Nanobody substitutions against an MBL fold metallo-hydrolase from Leptotrichiaceae

Target, possibly one domain of the full protein: MNVKLFMNYDTQGNSYVIDNGKDCYVVDPGGRKMAPVIEYIKENNLNLIGILLTHGHFDHIIGIPEIIEYRDIPVYISEKDYDFLYNPNLSLTTWIKLDFKLSADVKVIKLKENDEIFGMKIIETPGHTHGGICFYNEKEKILISGDTIFKMTYGRTDLPTGNSEDMKKSIERLMKLDGEIIVYPGHGGHTYIKDERHNYGF

Starting nanobody, numbered sequentially along the chain: QVQLVESGGGLVQAGGSLRLSCAASRSIGSLVVMGWYRQAPGKQRELVADIYLFGATDYADSVKGRFTIARDNAKNTAYLQMNSLKPEDTAVYYCNAQGLSEPLPNLWGQGTQVTVSS

In silico complex, binder last:
């Protein structure tokens, strides 16, 4: 599985294109300029089959309409963050003085713990939002962590649906995974489970 | 650790101009709002201007039409252009920012002195 990072300079959020050499997903299209993502898909002759969301904050979802304009494909999100797509107070677009709502015409598929997609298992990691999830490729030791864990830090828990006790449990669960797992976070550079353990007392 | 680094303060005559800059040393997530507060001796810290991620702004009434706030998201930097300066604008100016993603408190710069002589 190939993972290509696209750092959105306007939101500072990370988008990824994940592919198997034929089919691809866009993970967290979180910028207002998705042309680099779309251009990469075209240049590599990849078949875009869906959008994967780690959680429902605006800096992970705001680019969905631009991707859908290129290819009308399903959006995948945790069932617990589903409402973020339609409620600007949950996605926090109201904080940046915008009102974003996903069009009702876009197909949305709800995910839950232990669902599988594209060779990845869904791990529910509530804390930053109550519907935060990771995409875990156990075979290839890849974790797409969203805003649960970052290099040297973790997601804040004081925004709507956030919970610090849930975050602690979610991090403890992730730190027990194989230390050689590469972590592709929702912000900043990649890291490894083994390199983050000391930050949390493991 | 994210730090805000301010520059551009100084001494200026009434009617003059200054431009303040505030740069985040790094950001692991969106700086949703960046802004400037000021504190004159013996007074409470007051909002001067805020700018949100995609360009929305708020200004204190006392600076409307004279001050302009802008941001460059690629550089995590905010700018405050202060025109038609008055002696009552004399204060320490503090940059403020709020992050979206990591557990950061409100970030504050160390402050830069602006002094407007009559």
């Amino acid at each position: 599985m190939n993972v290509k990072l696209f750092m959105n300079y306007d939101t500072q959020g990370n988008s990824y294109v994940i592919d198997n050499g034929k089919d691809c997903y866009v993970v967290d299209p979180g910028g207002r300029k998705m042309a680099p993502v779309i251009e990469y898909i075209k240049e590599n002759n990849l078949n875009l089959i869906g959008i994967l969301l780690t959680h429902g904050h605006f800096d992970h979802i705001i680019g969905i309409p631009e991707i859908i304009e290129y290819r009308d494909i399903p959006v995948y999100i945790s069932e617990k963050d589903y409402d973020f797509l339609y409620n600007p107070n949950l996605s926090l677009t109201t904080w940046i003085k915008l009102d974003f709502k996903l069009s009702a015409d876009v197909k949305v598929i709800k995910l839950k713990e232990n669902d599988e997609i594209f060779g990845m298992k869904i791990i529910e990691t509530p804390g930053h939002t109550h519907g935060g999830i990771c995409f875990y490729n156990e075979k290839e030791k890849i974790l797409i962590s969203g805003d649960t864990i970052f290099k040297m830090t973790y997601g804040r828990t004081d925004l709507p649906t956030g919970n610090s006790e849930d975050m602690k449990k979610s991090i403890e669960r992730l730190m027990k995974l194989d230390g050689e797992i590469i972590v592709y976070p929702g912000h900043g550079g990649h890291t490894y489970i083994k390199d983050e353990r000391h930050n949390y007392g493991f | 650790q994210v730090q805000l680094v301010e520059s551009g303060g100084g001494l200026v005559q009434a009617g003059g101009s200054l431009r303040l800059s505030c740069a985040a040393s790094r950001s692991i997530g969106s700086l949703v709002v960046m802004g400037w507060y000021r504190q004159a001796p013996g007074k409470q810290r007051e909002l001067v201007a805020d700018i949100y991620l995609f360009g929305a702004t708020d200004y204190a009434d006392s600076v409307k039409g004279r001050f302009t706030i802008a941001r460059d998201n690629a550089k995590n930097t905010a700018y405050l252009q202060m025109n038609s300066l008055k002696p009552e604008d004399t204060a320490v100016y503090y940059c403020n920012a709020q992050g979206l993603s990591e557990p950061l408190p409100n970030l504050w710069g160390q402050g830069t002195q602006v002094t407007v002589s009559s």

All structures and binding effects here are computed predictions, and none is an experimental measurement.

Step 1. E102→M in CDR3 likely intensifies predicted engagement with the target. Glutamate touches the target's T153, while methionine also reaches F150, an aromatic ring that probably favors a nonpolar neighbor. The binder's S101 gains a hydrogen bond to the target's D147. This variant becomes the working design.

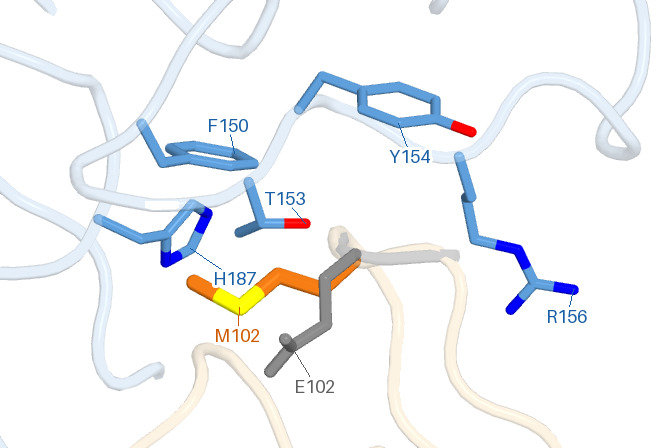
E102→M near the target's F150 and T153, with the old side chain gray, the new one orange and target residues blue. In every panel, a dashed line is a polar contact in that particular model; the discussion ignores those that don't recur across predictions.

Step 2. The M102→Q variant is predicted to bind less tightly than the working design. Glutamine gives up the target's F150 and T153 and only grazes R156. It is about as long as methionine, so polarity is the likelier problem. M102 stays.

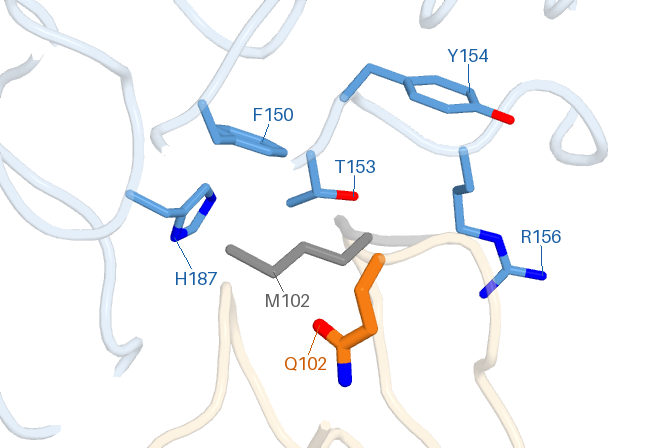
M102→Q with the target's F150, T153 and R156.

Step 3. Flagging Q98→W in CDR3: probably looser than the working design, as modelled. Glutamine lies against the target's W95, but tryptophan loses that contact and merely brushes R156. The bulky ring apparently cannot settle in the same place, and Q98 is kept.

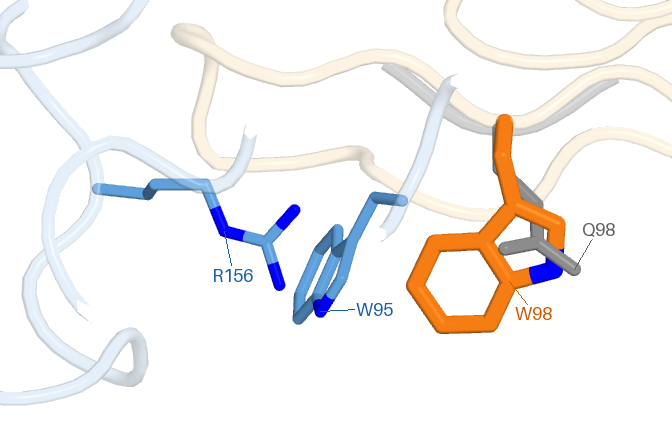
Q98→W with the target's W95 and R156.

Step 4. With L53→F in CDR2, predicted engagement fades sharply. Leucine fits against the target's T11 and F58, whereas the variant cannot be placed reliably on the target. The space may be too tight for a rigid ring, so leucine remains.

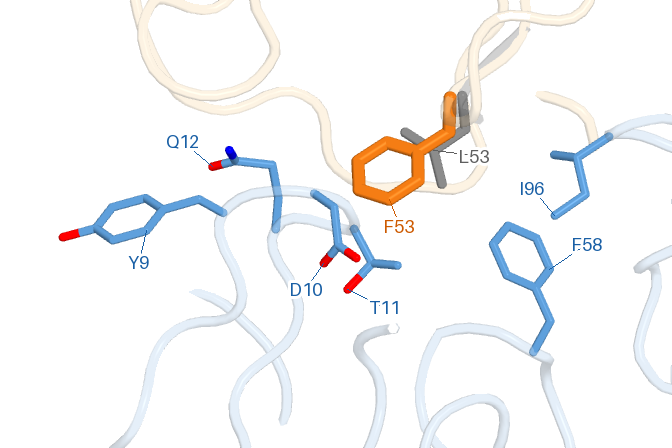
L53→F laid onto the earlier design's pose, near the target's T11, F58 and I96.

Step 5. The S30→N variant, changed in CDR1, is expected to bind less tightly than the working design. Asparagine preserves serine's hydrogen bonds to the target's D59 and T11 backbone, and adds contact with T11 and Q12. These contacts do not explain the decline. The substitution is dropped.

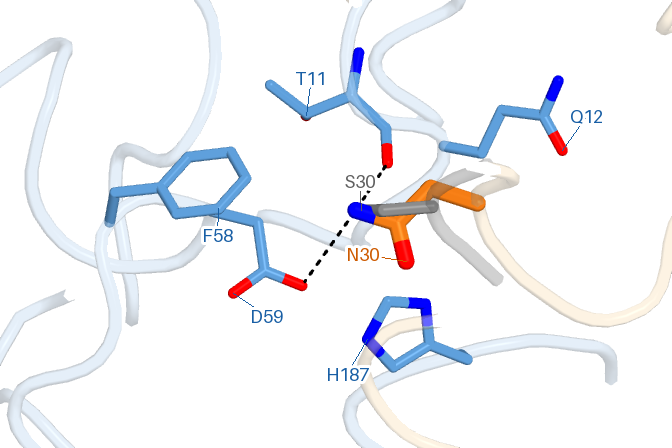
S30→N with the target's T11, Q12 and D59.

Step 6. Flagging S30→R: predicted to be far looser than the working design. Serine's bonds to the target's T11 and D59 give way to an uncertain binding arrangement. Arginine could in principle pair with D59, but is probably too long for the site and is not kept.

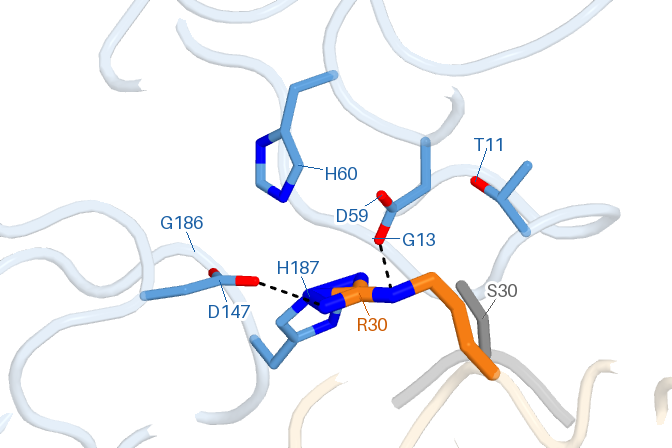
S30→R with the target's T11, D59 and H187.

Step 7. With D58→G + S101→T, modelled engagement likely fades. Glycine removes CDR2's salt bridge to the target's K97. In CDR3, threonine retains hydrogen bonds to the target's H187 and R156 backbone and touches F150, but loses serine's bonds to D59 and D147. Either substitution could be responsible, and neither is carried forward.

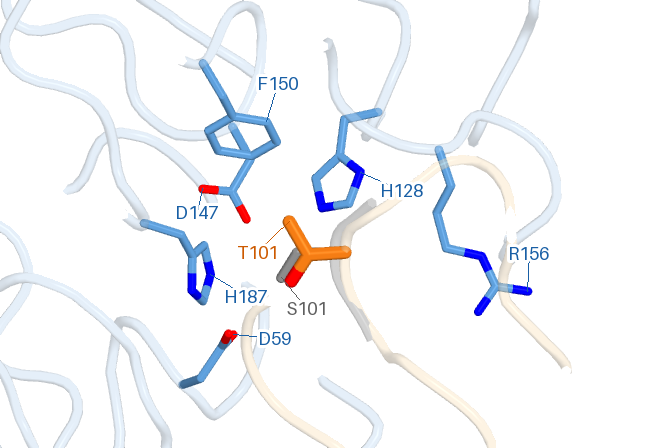
S101→T with the target's D59, D147, R156 and H187.

Step 8. The Y52→I + F54→E variant is predicted to bind much less tightly than the working design. In CDR2, Y52 covers the target's W95, I96 and K97, while F54 meets D10, T11, R32, I96 and L98. The variant has no dependable placement. Losing these broad aromatic surfaces is a plausible cause, though their shares cannot be separated. Both aromatics stay.

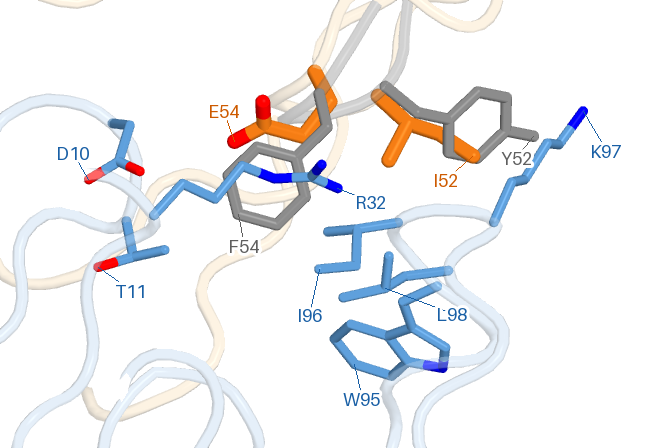
Y52→I + F54→E with the target's D10, R32, W95, I96, K97 and L98.

Step 9. Flagging Y52→E + S101→A: probably looser than the working design in the prediction. Glutamate holds on to the target's I96 but loses W95 and K97, and the salt bridge from the binder's D58 disappears. Alanine keeps the backbone bond to the target's R156 but has no hydroxyl for D59, D147 or H187. Both losses may matter, and the pair is set aside.

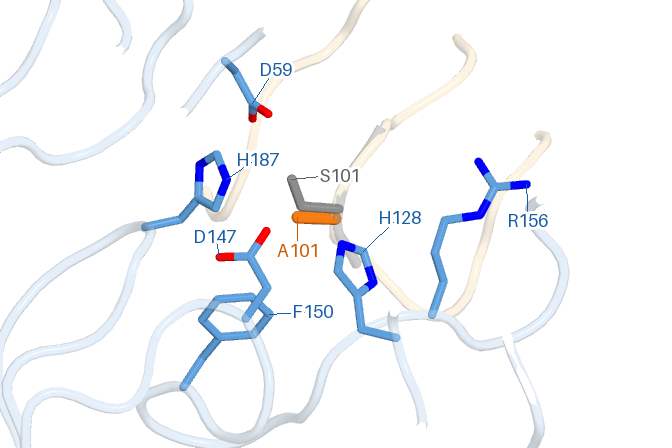
S101→A with the target's D59, D147, R156 and H187.

Step 10. S101→G likely reduces predicted engagement. Glycine only skims the surrounding target residues, losing the side-chain hydrogen bonds and even the backbone bond to R156. Together with the threonine and alanine variants, this suggests that serine's small hydroxyl side chain suits this polar site. S101 is retained.

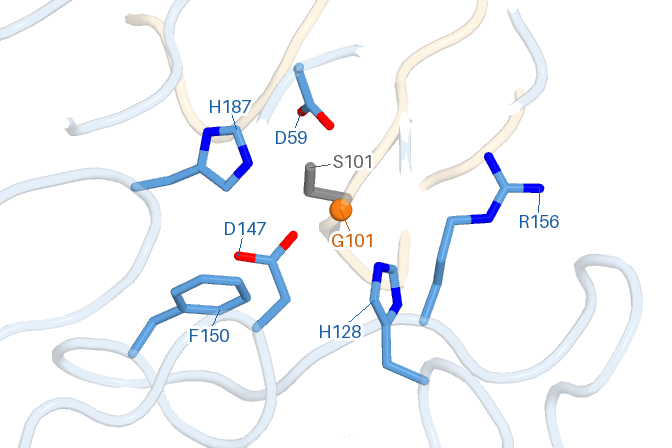
S101→G with the target's D59, D147, R156 and H187.

Step 11. The P105→A variant, changed in CDR3, is predicted to bind much more tightly than the working design. Proline has no lasting target contact and alanine barely reaches the target's R156, so contacts do not account for the gain. Removing proline's backbone constraint may let the loop settle better. This becomes the working design.

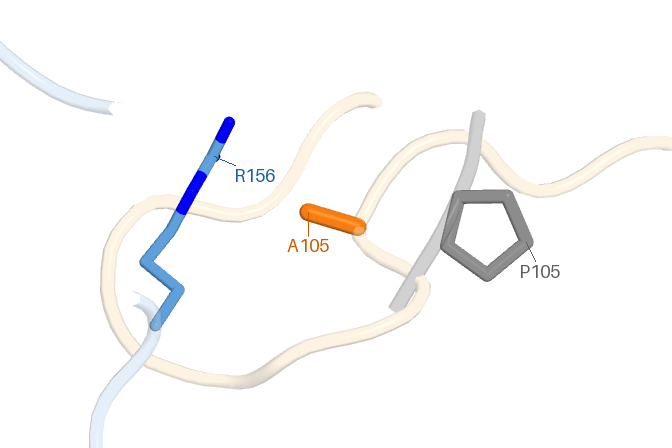
P105→A with the target's R156.

Step 12. Flagging Y52→E, now alone: modelled as far looser than the working design. Of tyrosine's target partners W95, I96 and K97, only I96 remains. The binder's L53 also loses the target's F58 and I96, and its F54 loses L98, suggesting that the tyrosine helps seat the whole CDR2 loop. Y52 stays.

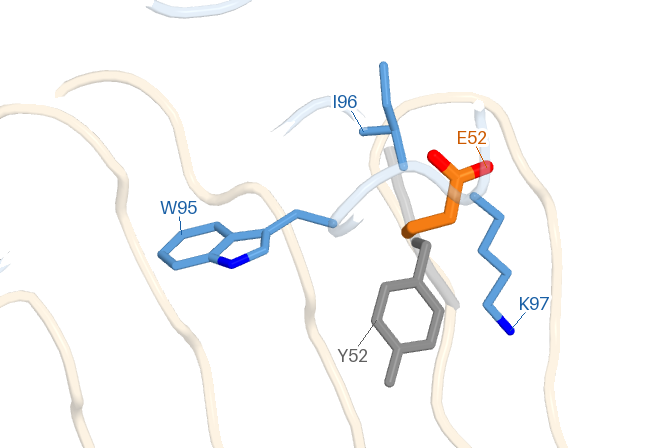
Y52→E with the target's W95, I96 and K97.

Step 13. With S30→T, predicted engagement likely intensifies. Threonine keeps the side-chain hydrogen bonds to the target's D59 and T11 backbone, loses a backbone-to-backbone bond with T11, and nestles against T11, F58 and D59. The site seems to welcome an extra methyl beside the hydroxyl, though not the longer asparagine or arginine. T30 joins the working design.

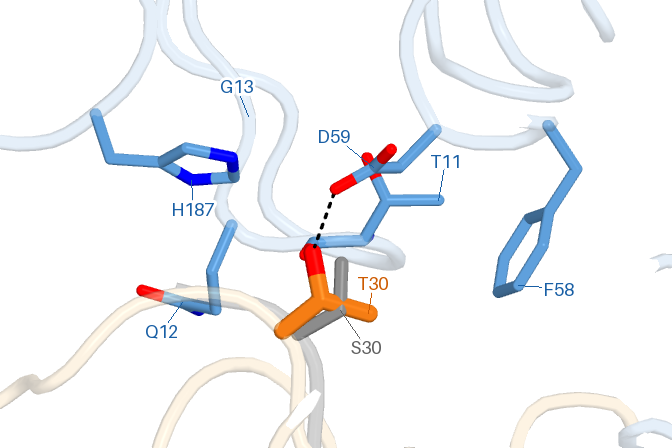
S30→T with the target's T11, F58 and D59.

Step 14. The L53→F + G99→L variant is expected to bind far less tightly than the working design. L53 contacts the target's T11, F58 and I96, and G99 in CDR3 bonds to R156 through its backbone. The variant yields no trustworthy pose. L53→F alone behaves the same way in step 4, so this says little about G99→L. Both are dropped.

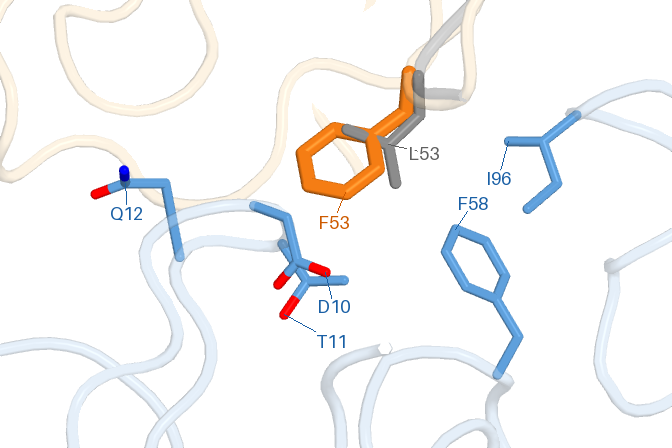
L53→F laid onto the earlier design's pose, near the target's T11, F58 and I96.

Step 15. Flagging V32→P + L104→D: probably tighter than the working design, as computed. In CDR1, proline keeps valine's contact with the target's W95 and trades I96 for F58, while the binder's V33 also meets W95. Position 104 in CDR3 makes no sustained target contact before or after, though the binder's A105 now rests against the target's R156. Proline's ring may suit the aromatic patch, but neither substitution can be credited separately. Both enter the working design.

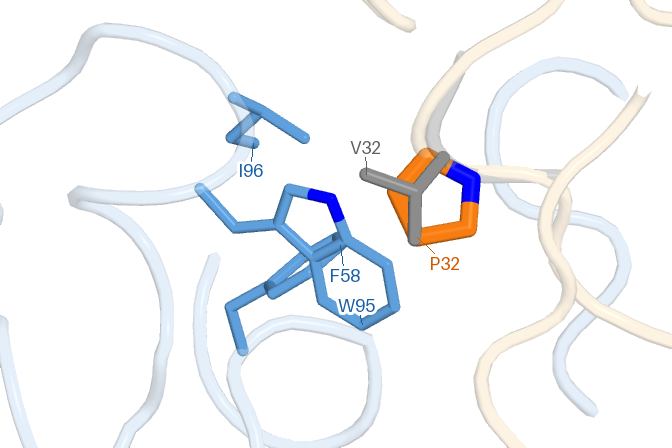
V32→P with the target's F58, W95 and I96.

Step 16. With P103→L in CDR3, modelled engagement fades sharply. Proline sits against the target's Y154 and R156, whereas leucine touches T153 instead. The binder's L100 loses the target's F58 and D59, and new contacts elsewhere evidently do not compensate. This proline probably holds the loop in a useful shape, and it stays.

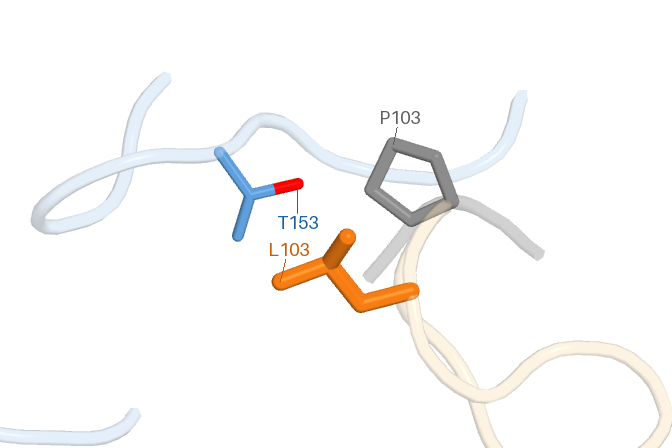
P103→L with the target's T153, showing the old binder laid onto the new pose.

Step 17. The F54→R variant is predicted to bind much less tightly than the working design. Phenylalanine spans the target's D10, R32, I96 and L98, and with arginine the pose becomes unreliable. As with glutamate in step 8, a charged side chain seems a poor replacement for a ring beside I96 and L98. F54 is kept.

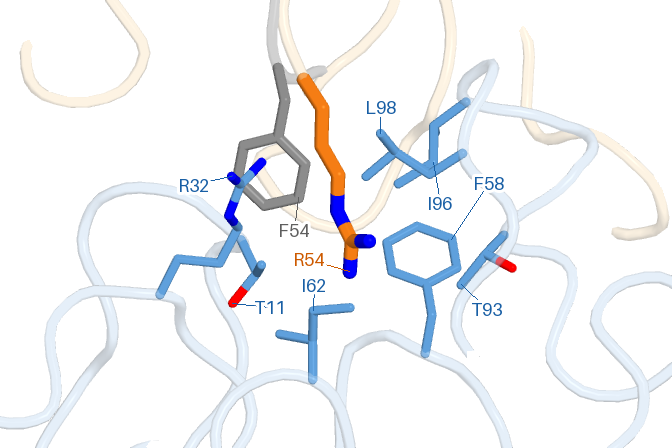
F54→R laid onto the earlier design's pose, near the target's R32, I96 and L98.

Step 18. Flagging S27→W in CDR1: probably indistinguishable from the working design in predicted binding. Serine only grazes the target's Q12, and tryptophan finds no stable partner. The position seems to lie at the margin of the interface, where bulk adds little. S27 remains.

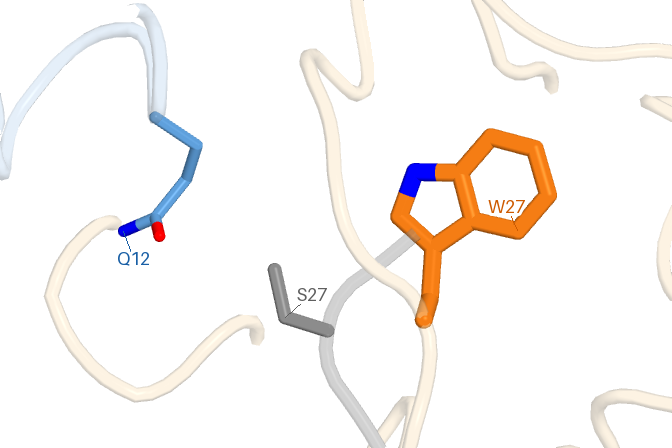
S27→W with the target's Q12.

The best design overall is the one from step 15, carrying S30→T + V32→P + E102→M + L104→D + P105→A. It is predicted to bind far more tightly than the starting nanobody, with a confidently modelled interface.

Final sequence: QVQLVESGGGLVQAGGSLRLSCAASRSIGTLPVMGWYRQAPGKQRELVADIYLFGATDYADSVKGRFTIARDNAKNTAYLQMNSLKPEDTAVYYCNAQGLSMPDANLWGQGTQVTVSS

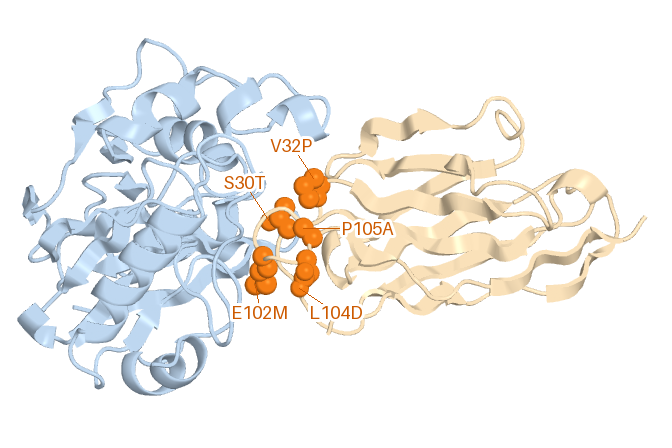
The whole final complex, with the target pale blue, the binder pale orange and side chains that differ from the start as orange spheres.

Against this target, the predictions favor nonpolar coverage of its F58, W95, I96 and L98. CDR2 supplies much of this, with aromatic rings at 52 and 54 and leucine at 53. The binder's P32, V33, Q98 and L100 gather around the target's W95, and framework residues N73 and A74 add hydrogen bonds along the target's Y9 to Q12.

Near the target's D59 and H187, the predictions favor small hydroxyl side chains, with threonine at binder position 30 and serine at 101. CDR3 does best with methionine at 102 against the target's F150 and T153, proline at 103 against Y154 and R156, and alanine at 105, while the backbones of the binder's G99 and S101 bond to R156. P32 and D104 are supported only as a pair.

The predictions disfavor charge in place of the aromatics at binder positions 52 and 54, large rings at 53 or 98, long side chains at 30, glycine at 101, polar residues at 102, leucine at 103 and proline at 105.